The target was the acyl carrier protein of malonate decarboxylase from Lentisphaerota, or possibly one domain of it. Its binding site combined a helix, an adjacent strand near the N-terminus, and the start of a second helix. The binder was a 120-residue nanobody, numbered sequentially along its chain rather than by an antibody scheme.

Target sequence: MEHLEYEFREAGGETKARQSYVLTGVVASGNLEVLMQPKNLEGGCRFVIDTAAKGFAASWQAVLMDFMARFRPANLLVEINDHAASPAVVSLRLDQAYELLTGK

Starting nanobody: EVQLVESGGGLVQPGGSLRLSCTTSTSLSAHTIMGWYRQAPGKQRELVASINNQGYIMYADSMKGRFTISRDNARNTVFLEMNNLTTEDTAVYYCNALDRLTPDDFEQYWGQGTQVTVSS

Modelled complex:
Amino acid sequence: MEHLEYEFREAGGETKARQSYVLTGVVASGNLEVLMQPKNLEGGCRFVIDTAAKGFAASWQAVLMDFMARFRPANLLVEINDHAASPAVVSLRLDQAYELLTGK
Amino acid sequence: EVQLVESGGGLVQPGGSLRLSCTTSTSLSAHTIMGWYRQAPGKQRELVASINNQGYIMYADSMKGRFTISRDNARNTVFLEMNNLTTEDTAVYYCNALDRLTPDDFEQYWGQGTQVTVSS
Repeated sequence: MEHLEYEFREAGGETKARQSYVLTGVVASGNLEVLMQPKNLEGGCRFVIDTAAKGFAASWQAVLMDFMARFRPANLLVEINDHAASPAVVSLRLDQAYELLTGK
Repeated sequence: EVQLVESGGGLVQPGGSLRLSCTTSTSLSAHTIMGWYRQAPGKQRELVASINNQGYIMYADSMKGRFTISRDNARNTVFLEMNNLTTEDTAVYYCNALDRLTPDDFEQYWGQGTQVTVSS
């Protein structure tokens, strides 16, 4: 098990949350659970990841930076419990959570 | 062939500062992400900071605002400004280029590393 925390300081975006939080996904092999909620982070975003797989920091940064580029969120706390999901599944769950949070 | 060359490492006292540079043989914007990693003796290589081709910056939380990544696209150079250094920052620092080929496929390129030693 590995614990990772990443911080985006100057996202420059905007998040209009329609709910106080969203919980998506399942705790199962090849999948992940995402808890996403607004938080005053001075415009930034924070990701807290607990993952069953070690040594995948490069994949995590790529997936998270792609998510940031697609939605340009701000003031967002995202907590992830990962059970060896592929990068594509991680992206899917992040997108689902953000779309639910914002009502899109 | 992608070549990454780090420079700027050395010996520094605790509380000191260093600026690392990484020059690439390729355009910086051709890579999905440019980043700095470090590896201390007996430890796994860990992300320090990264910047993507659109300018988004990500830091590992352990850096606590002491490090700043930046780039100069005209000179194909990525920088790491390191401030308030402690002995825990002693490591070999590696420049990394990451290309996302498909949603699930990535290619990485590594420099040879530059030693940073923080010692009183």

The nanobody's CDR2 and nearby framework lay along target strand residues E5 to F8 and the helix face bearing Q61, M65 and M68. CDR3 reached target A58, D66, P87 and A88. All structures and binding effects described here were computed, not measured.

## Trial 1: Y59I

Y59I, in CDR2, left the modelled interaction essentially unchanged. The tyrosine had rested against target R9 and shared a backbone hydrogen bond with target E7, whereas isoleucine only grazed both. A new salt bridge from binder K64 to target E7 may have offset the loss. The starting design was retained.

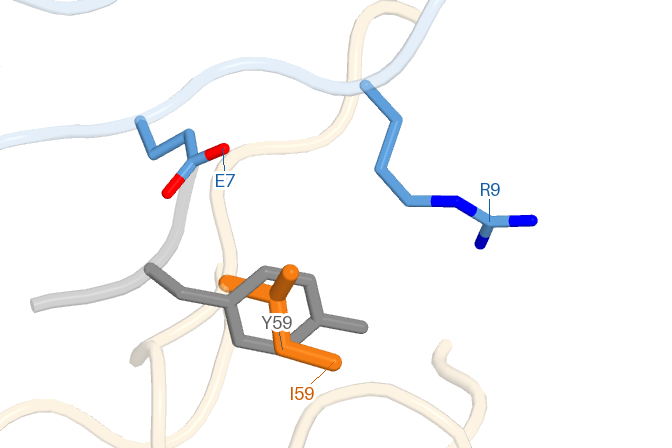
Y59I near target E7 and R9, with the old side chain gray, the new one orange and target residues blue. The close-ups each come from a single predicted structure, whose polar contacts are dashed; the text counts only contacts that most of the models share.

## Trial 2: Y59R

Y59R made no appreciable difference to the modelled interaction and was set aside. Arginine preserved the backbone bond to target E7 and the packing on R9. It also brought two positive charges together, apparently at little net cost.

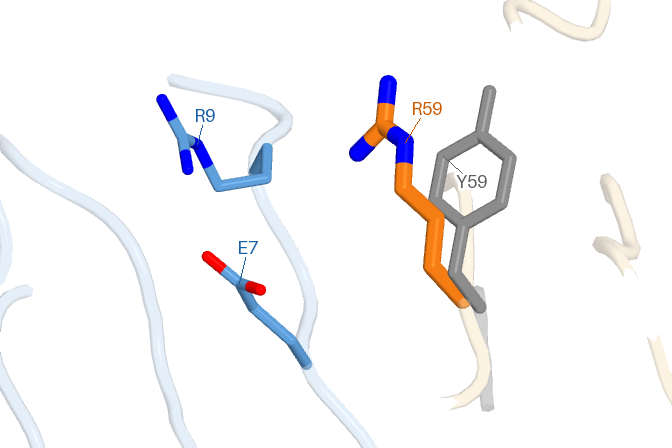
Y59R beside target E7 and R9.

## Trial 3: I57M

With I57M in CDR2, the modelled interaction became much stronger. The contacts did not explain so large a gain, since both isoleucine and methionine merely brushed the target. Elsewhere, binder T68 gained a hydrogen bond to target R9, while CDR3 lost contacts with P87 and A88. An unbranched side chain may have let CDR2 settle differently. This became the best design so far.

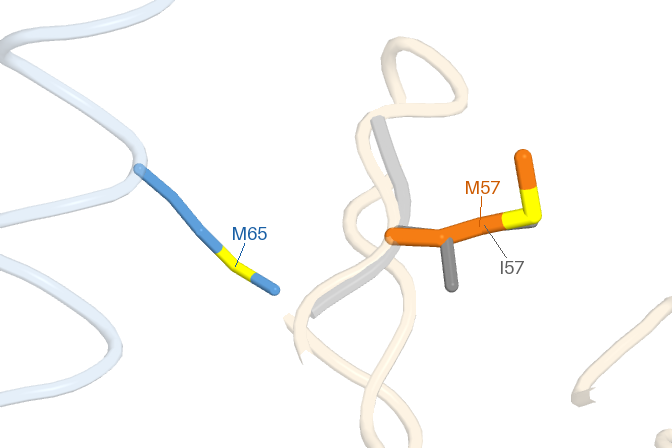
I57M shown with target M65.

## Trial 4: Y56L

Y56L strengthened the modelled interaction and was carried forward alongside M57. The tyrosine had lain against target M68 and A69. Leucine kept M68 and reached F8 and M65, suggesting that a compact aliphatic group fitted better into the hydrophobic patch between strand and helix. The gain came despite the loss of binder T68's hydrogen bond.

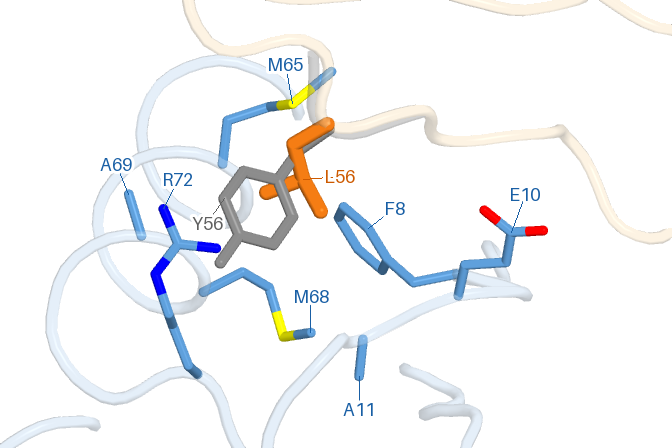
Y56L among target F8, M65, M68 and A69.

## Trial 5: M58F

The modelled interaction weakened with M58F, and methionine was kept. Phenylalanine touched the same target residues, Y6, F8, Q61 and L64, but binder I33 and Y37 both lost their hold on Q61. The rigid ring probably occupied this space at its neighbours' expense.

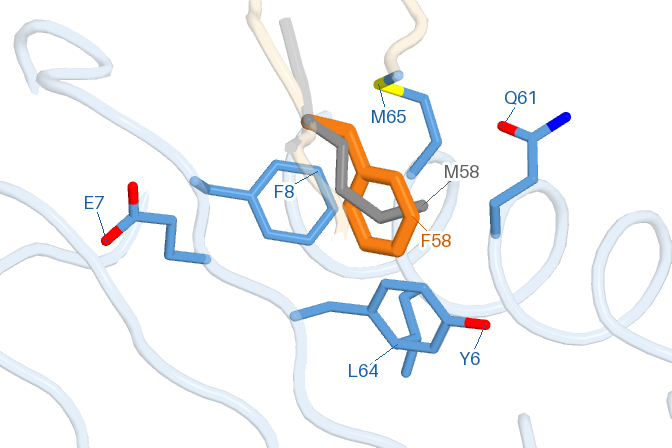
M58F with target Y6, F8, Q61 and L64.

## Trial 6: M57Y/L98Y/F106W

M57Y/L98Y/F106W made the modelled interaction far weaker and was discarded. Binder L98 and F106 had sat against target A58, with F106 also on S59, while M57 had only skimmed the strand. The mutant could not be placed reliably on the target, so its contacts were unknown. Crowding by three larger aromatics was plausible, but no single mutation could be blamed.

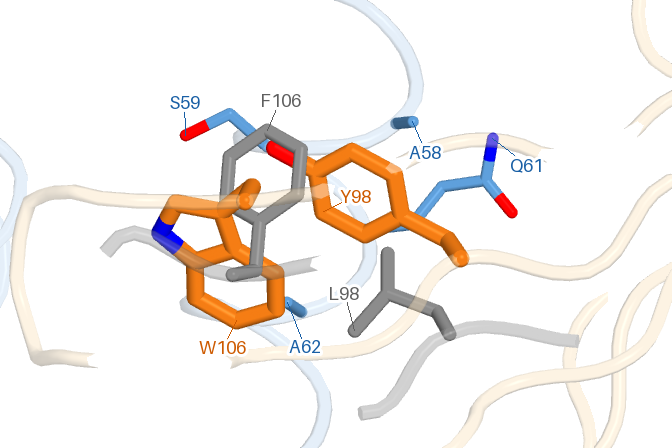
L98Y and F106W near target A58, S59, Q61 and A62.

## Trial 7: M34V/S50A/G55N

M34V/S50A/G55N gave a stronger modelled interaction and became the best design so far. Binder positions 34 and 55 made no lasting target contact before or after. At position 50, serine's hydrogen bond to target Q61 gave way to packing by alanine. Binder Y37 also gained contact with target A58, and binder M58 with target M65. This suggested a closer fit against the helix, although the trial alone could not apportion credit.

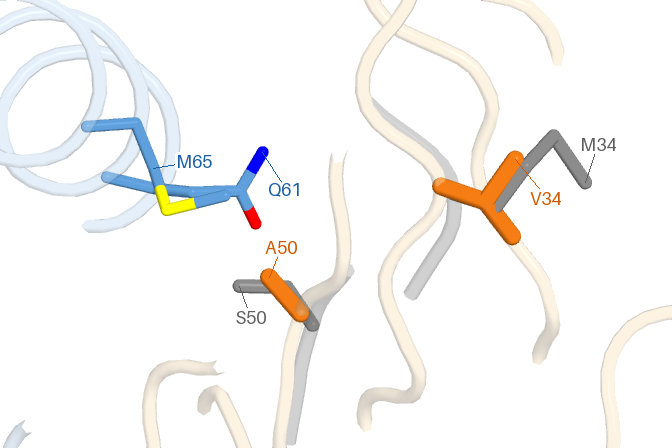
S50A and M34V shown with target Q61 and M65.

## Trial 8: A50S

Reverting one position with A50S weakened the modelled interaction, so alanine stayed. Serine recovered its hydrogen bond to target Q61, but binder Y37, Q54 and L56 lost contacts with target A58, R72 and F8, respectively. This isolated a benefit from alanine. A hydroxyl must shed water to enter an interface, and here its bond apparently did not repay that cost and the lost contacts.

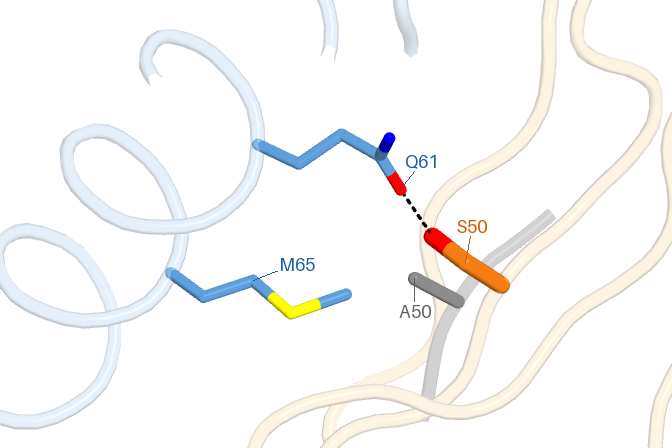
A50S beside target Q61 and M65.

## Trial 9: Y59I

Y59I, now applied to the best design so far, left the modelled interaction about level and was not adopted. Isoleucine maintained the backbone bond to target E7 and packed on E7 instead of R9. Backbone pairing needs no particular side chain, which may partly account for this position's tolerance.

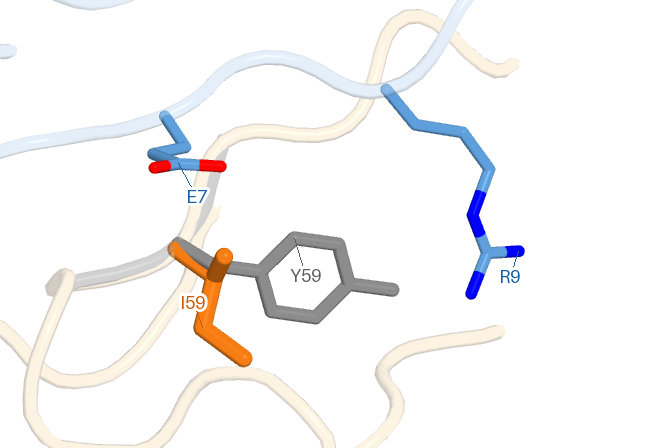
Y59I with target E7 and R9.

## Trial 10: A50S/L56Y/M57I

A much weaker modelled interaction followed A50S/L56Y/M57I, which restored three starting residues and was dropped. Serine again hydrogen-bonded to target Q61, and tyrosine touched A11 in place of F8 and M65. Isoleucine gained packing and a backbone bond with target R9, evidently too little to compensate. The result agreed with the earlier single mutations at all three positions.

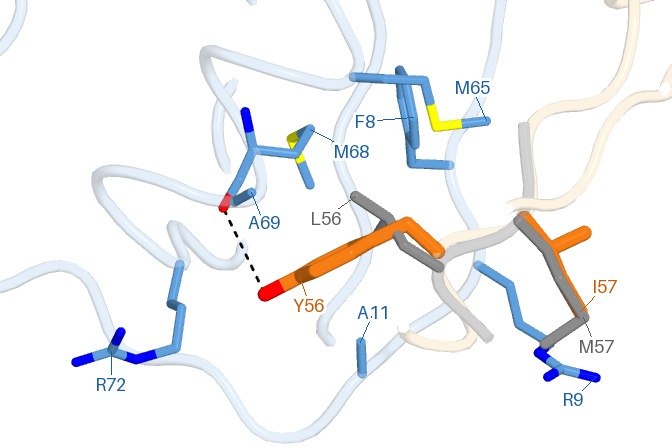
L56Y and M57I near target F8, R9, A11, M65 and M68.

## Trial 11: A50H

A50H weakened the modelled interaction and was not kept. Like serine, histidine replaced alanine's packing with a hydrogen bond to target Q61. Meanwhile, binder I33, Y37 and M58 each lost a contact with the helix. Both polar residues had thus fared worse than alanine, suggesting that a small nonpolar group let the surrounding residues fit best.

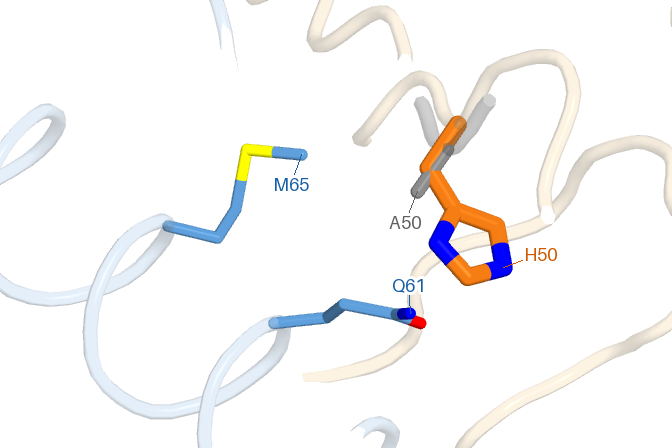
A50H next to target Q61 and M65.

## Trial 12: R100F/P103T/D104S

In CDR3, R100F/P103T/D104S produced a weaker modelled interaction and was set aside. Binder R100 had formed a salt bridge with target D66 and hydrogen bonds to S91 and the P87 backbone, whereas phenylalanine found no steady partner. Serine at 104 touched target P87 but lacked aspartate's bonds to S86 and the A88 backbone. Threonine at 103 met target V63 and D66 instead of A88. Losing the polar network was a likely cause, though the mutations were not separated.

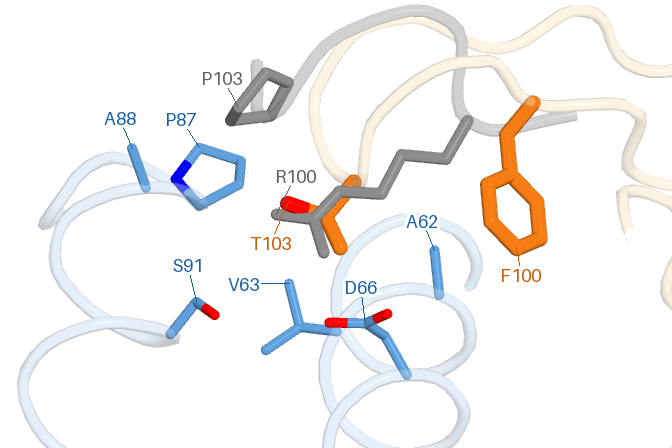
P103T and R100F with target V63, D66, P87, A88 and S91.

## Trial 13: L56Y

L56Y alone made the modelled interaction weaker, and leucine remained. Tyrosine kept target M68 and A69 and added A11, but gave up F8 and M65. Binder Q54 also lost its bond to target R72. As in trial 4, reaching F8 and M65 seemed to matter more than offering a broad ring.

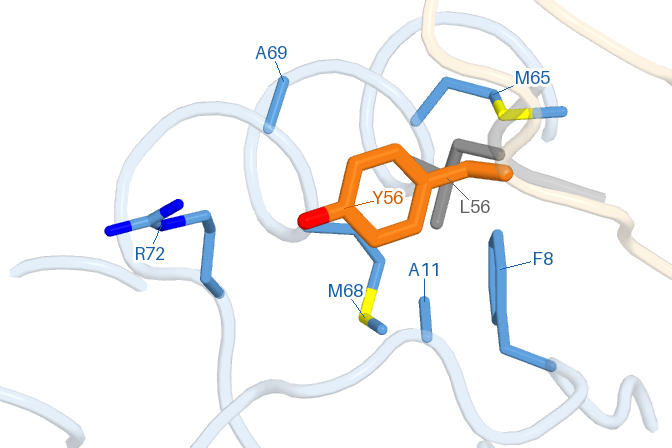
L56Y among target F8, A11, M65, M68 and A69.

## Trial 14: M58Q

With M58Q the modelled interaction weakened sharply, so the mutation was dropped. Methionine had packed against target Y6, F8, Q61, L64 and M65. Glutamine kept the two aromatics and hydrogen-bonded to Q61, but lost L64 and M65, while binder L47 and A50 stopped packing on Q61. Although similar in length and flexibility, a polar amide apparently could not replace a thioether in this largely hydrophobic pocket.

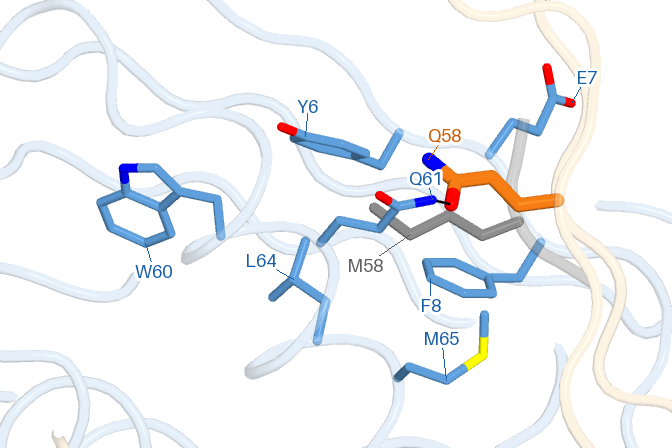
M58Q with target Y6, F8, Q61, L64 and M65.

## Trial 15: M58Y

M58Y left the modelled interaction far weaker and was not retained. Tyrosine contacted only the target strand, at Y6, E7 and F8, giving up methionine's contacts with helix residues Q61, L64 and M65. Taken with phenylalanine and glutamine, this implied that the pocket needed a side chain both flexible and nonpolar.

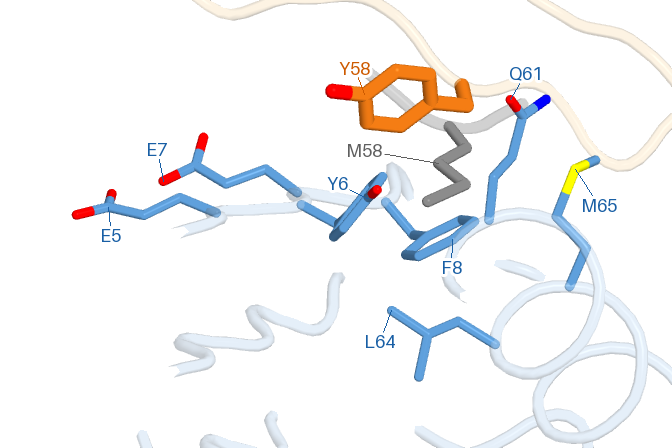
M58Y beside target Y6, E7, F8, Q61, L64 and M65.

## Trial 16: G35S/L56W/Y59D

G35S/L56W/Y59D greatly weakened the modelled interaction and was discarded. Serine added a hydrogen bond to target Q61, which glycine had only grazed, but binder A50 no longer packed there. Tryptophan reached target A11 and R72 while missing F8 and M65, much as tyrosine had. Aspartate formed a salt bridge with target R9, yet lost the backbone bond to E7 and sat near its negative charge. Any of the three could have contributed.

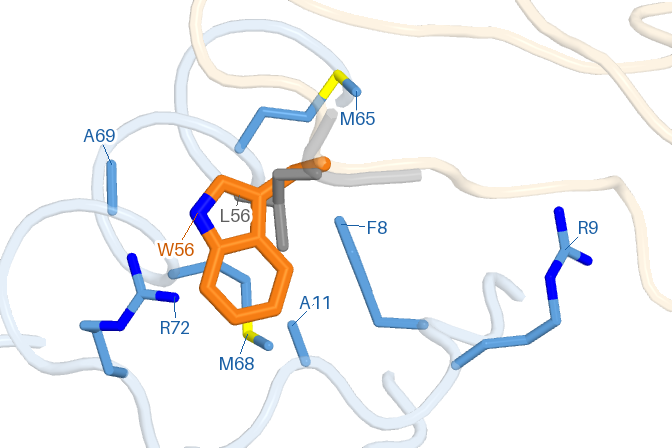
L56W near target F8, A11, M65, M68, A69 and R72.

## The resulting design

The best design overall came from trial 7 and carried M34V/S50A/G55N/Y56L/I57M. Its modelled interaction was much stronger than that of the starting nanobody.

Final nanobody: EVQLVESGGGLVQPGGSLRLSCTTSTSLSAHTIVGWYRQAPGKQRELVAAINNQNLMMYADSMKGRFTISRDNARNTVFLEMNNLTTEDTAVYYCNALDRLTPDDFEQYWGQGTQVTVSS

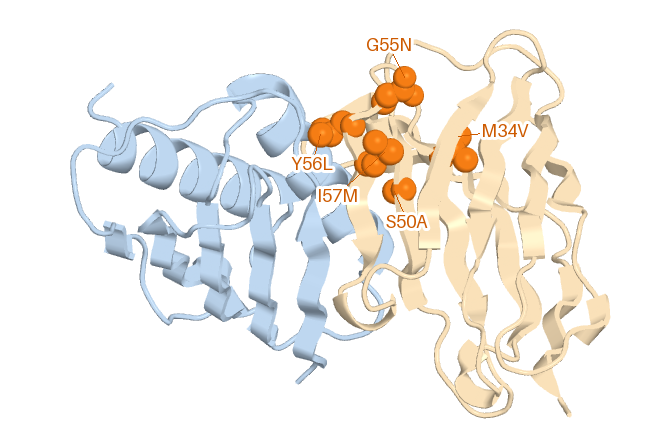
The final complex, with the target pale blue, the binder pale orange and side chains that differ from the start as orange spheres.

## What the target favored

The predictions favored nonpolar CDR2 side chains fitted between the target's strand and helix. Binder position 58 did best with a flexible methionine spanning target Y6, F8, Q61, L64 and M65. Position 56 preferred leucine, which reached target F8 and M65, and position 50 preferred a small alanine against target Q61. Methionine was strongly favored over isoleucine at binder 57, for reasons the contacts left unclear.

Around this core, the best design kept hydrogen bonds from binder Y37 and Q54 to target Q61 and R72, backbone pairing with target E5 and E7, and the charged CDR3 residues R100 and D104. Binder 59 tolerated isoleucine or arginine without predicted gain. The predictions argued against aromatic rings at binder 56 and 58, trading packing at 50 or 58 for a hydrogen bond to target Q61, and enlarging 57, 98 and 106 together.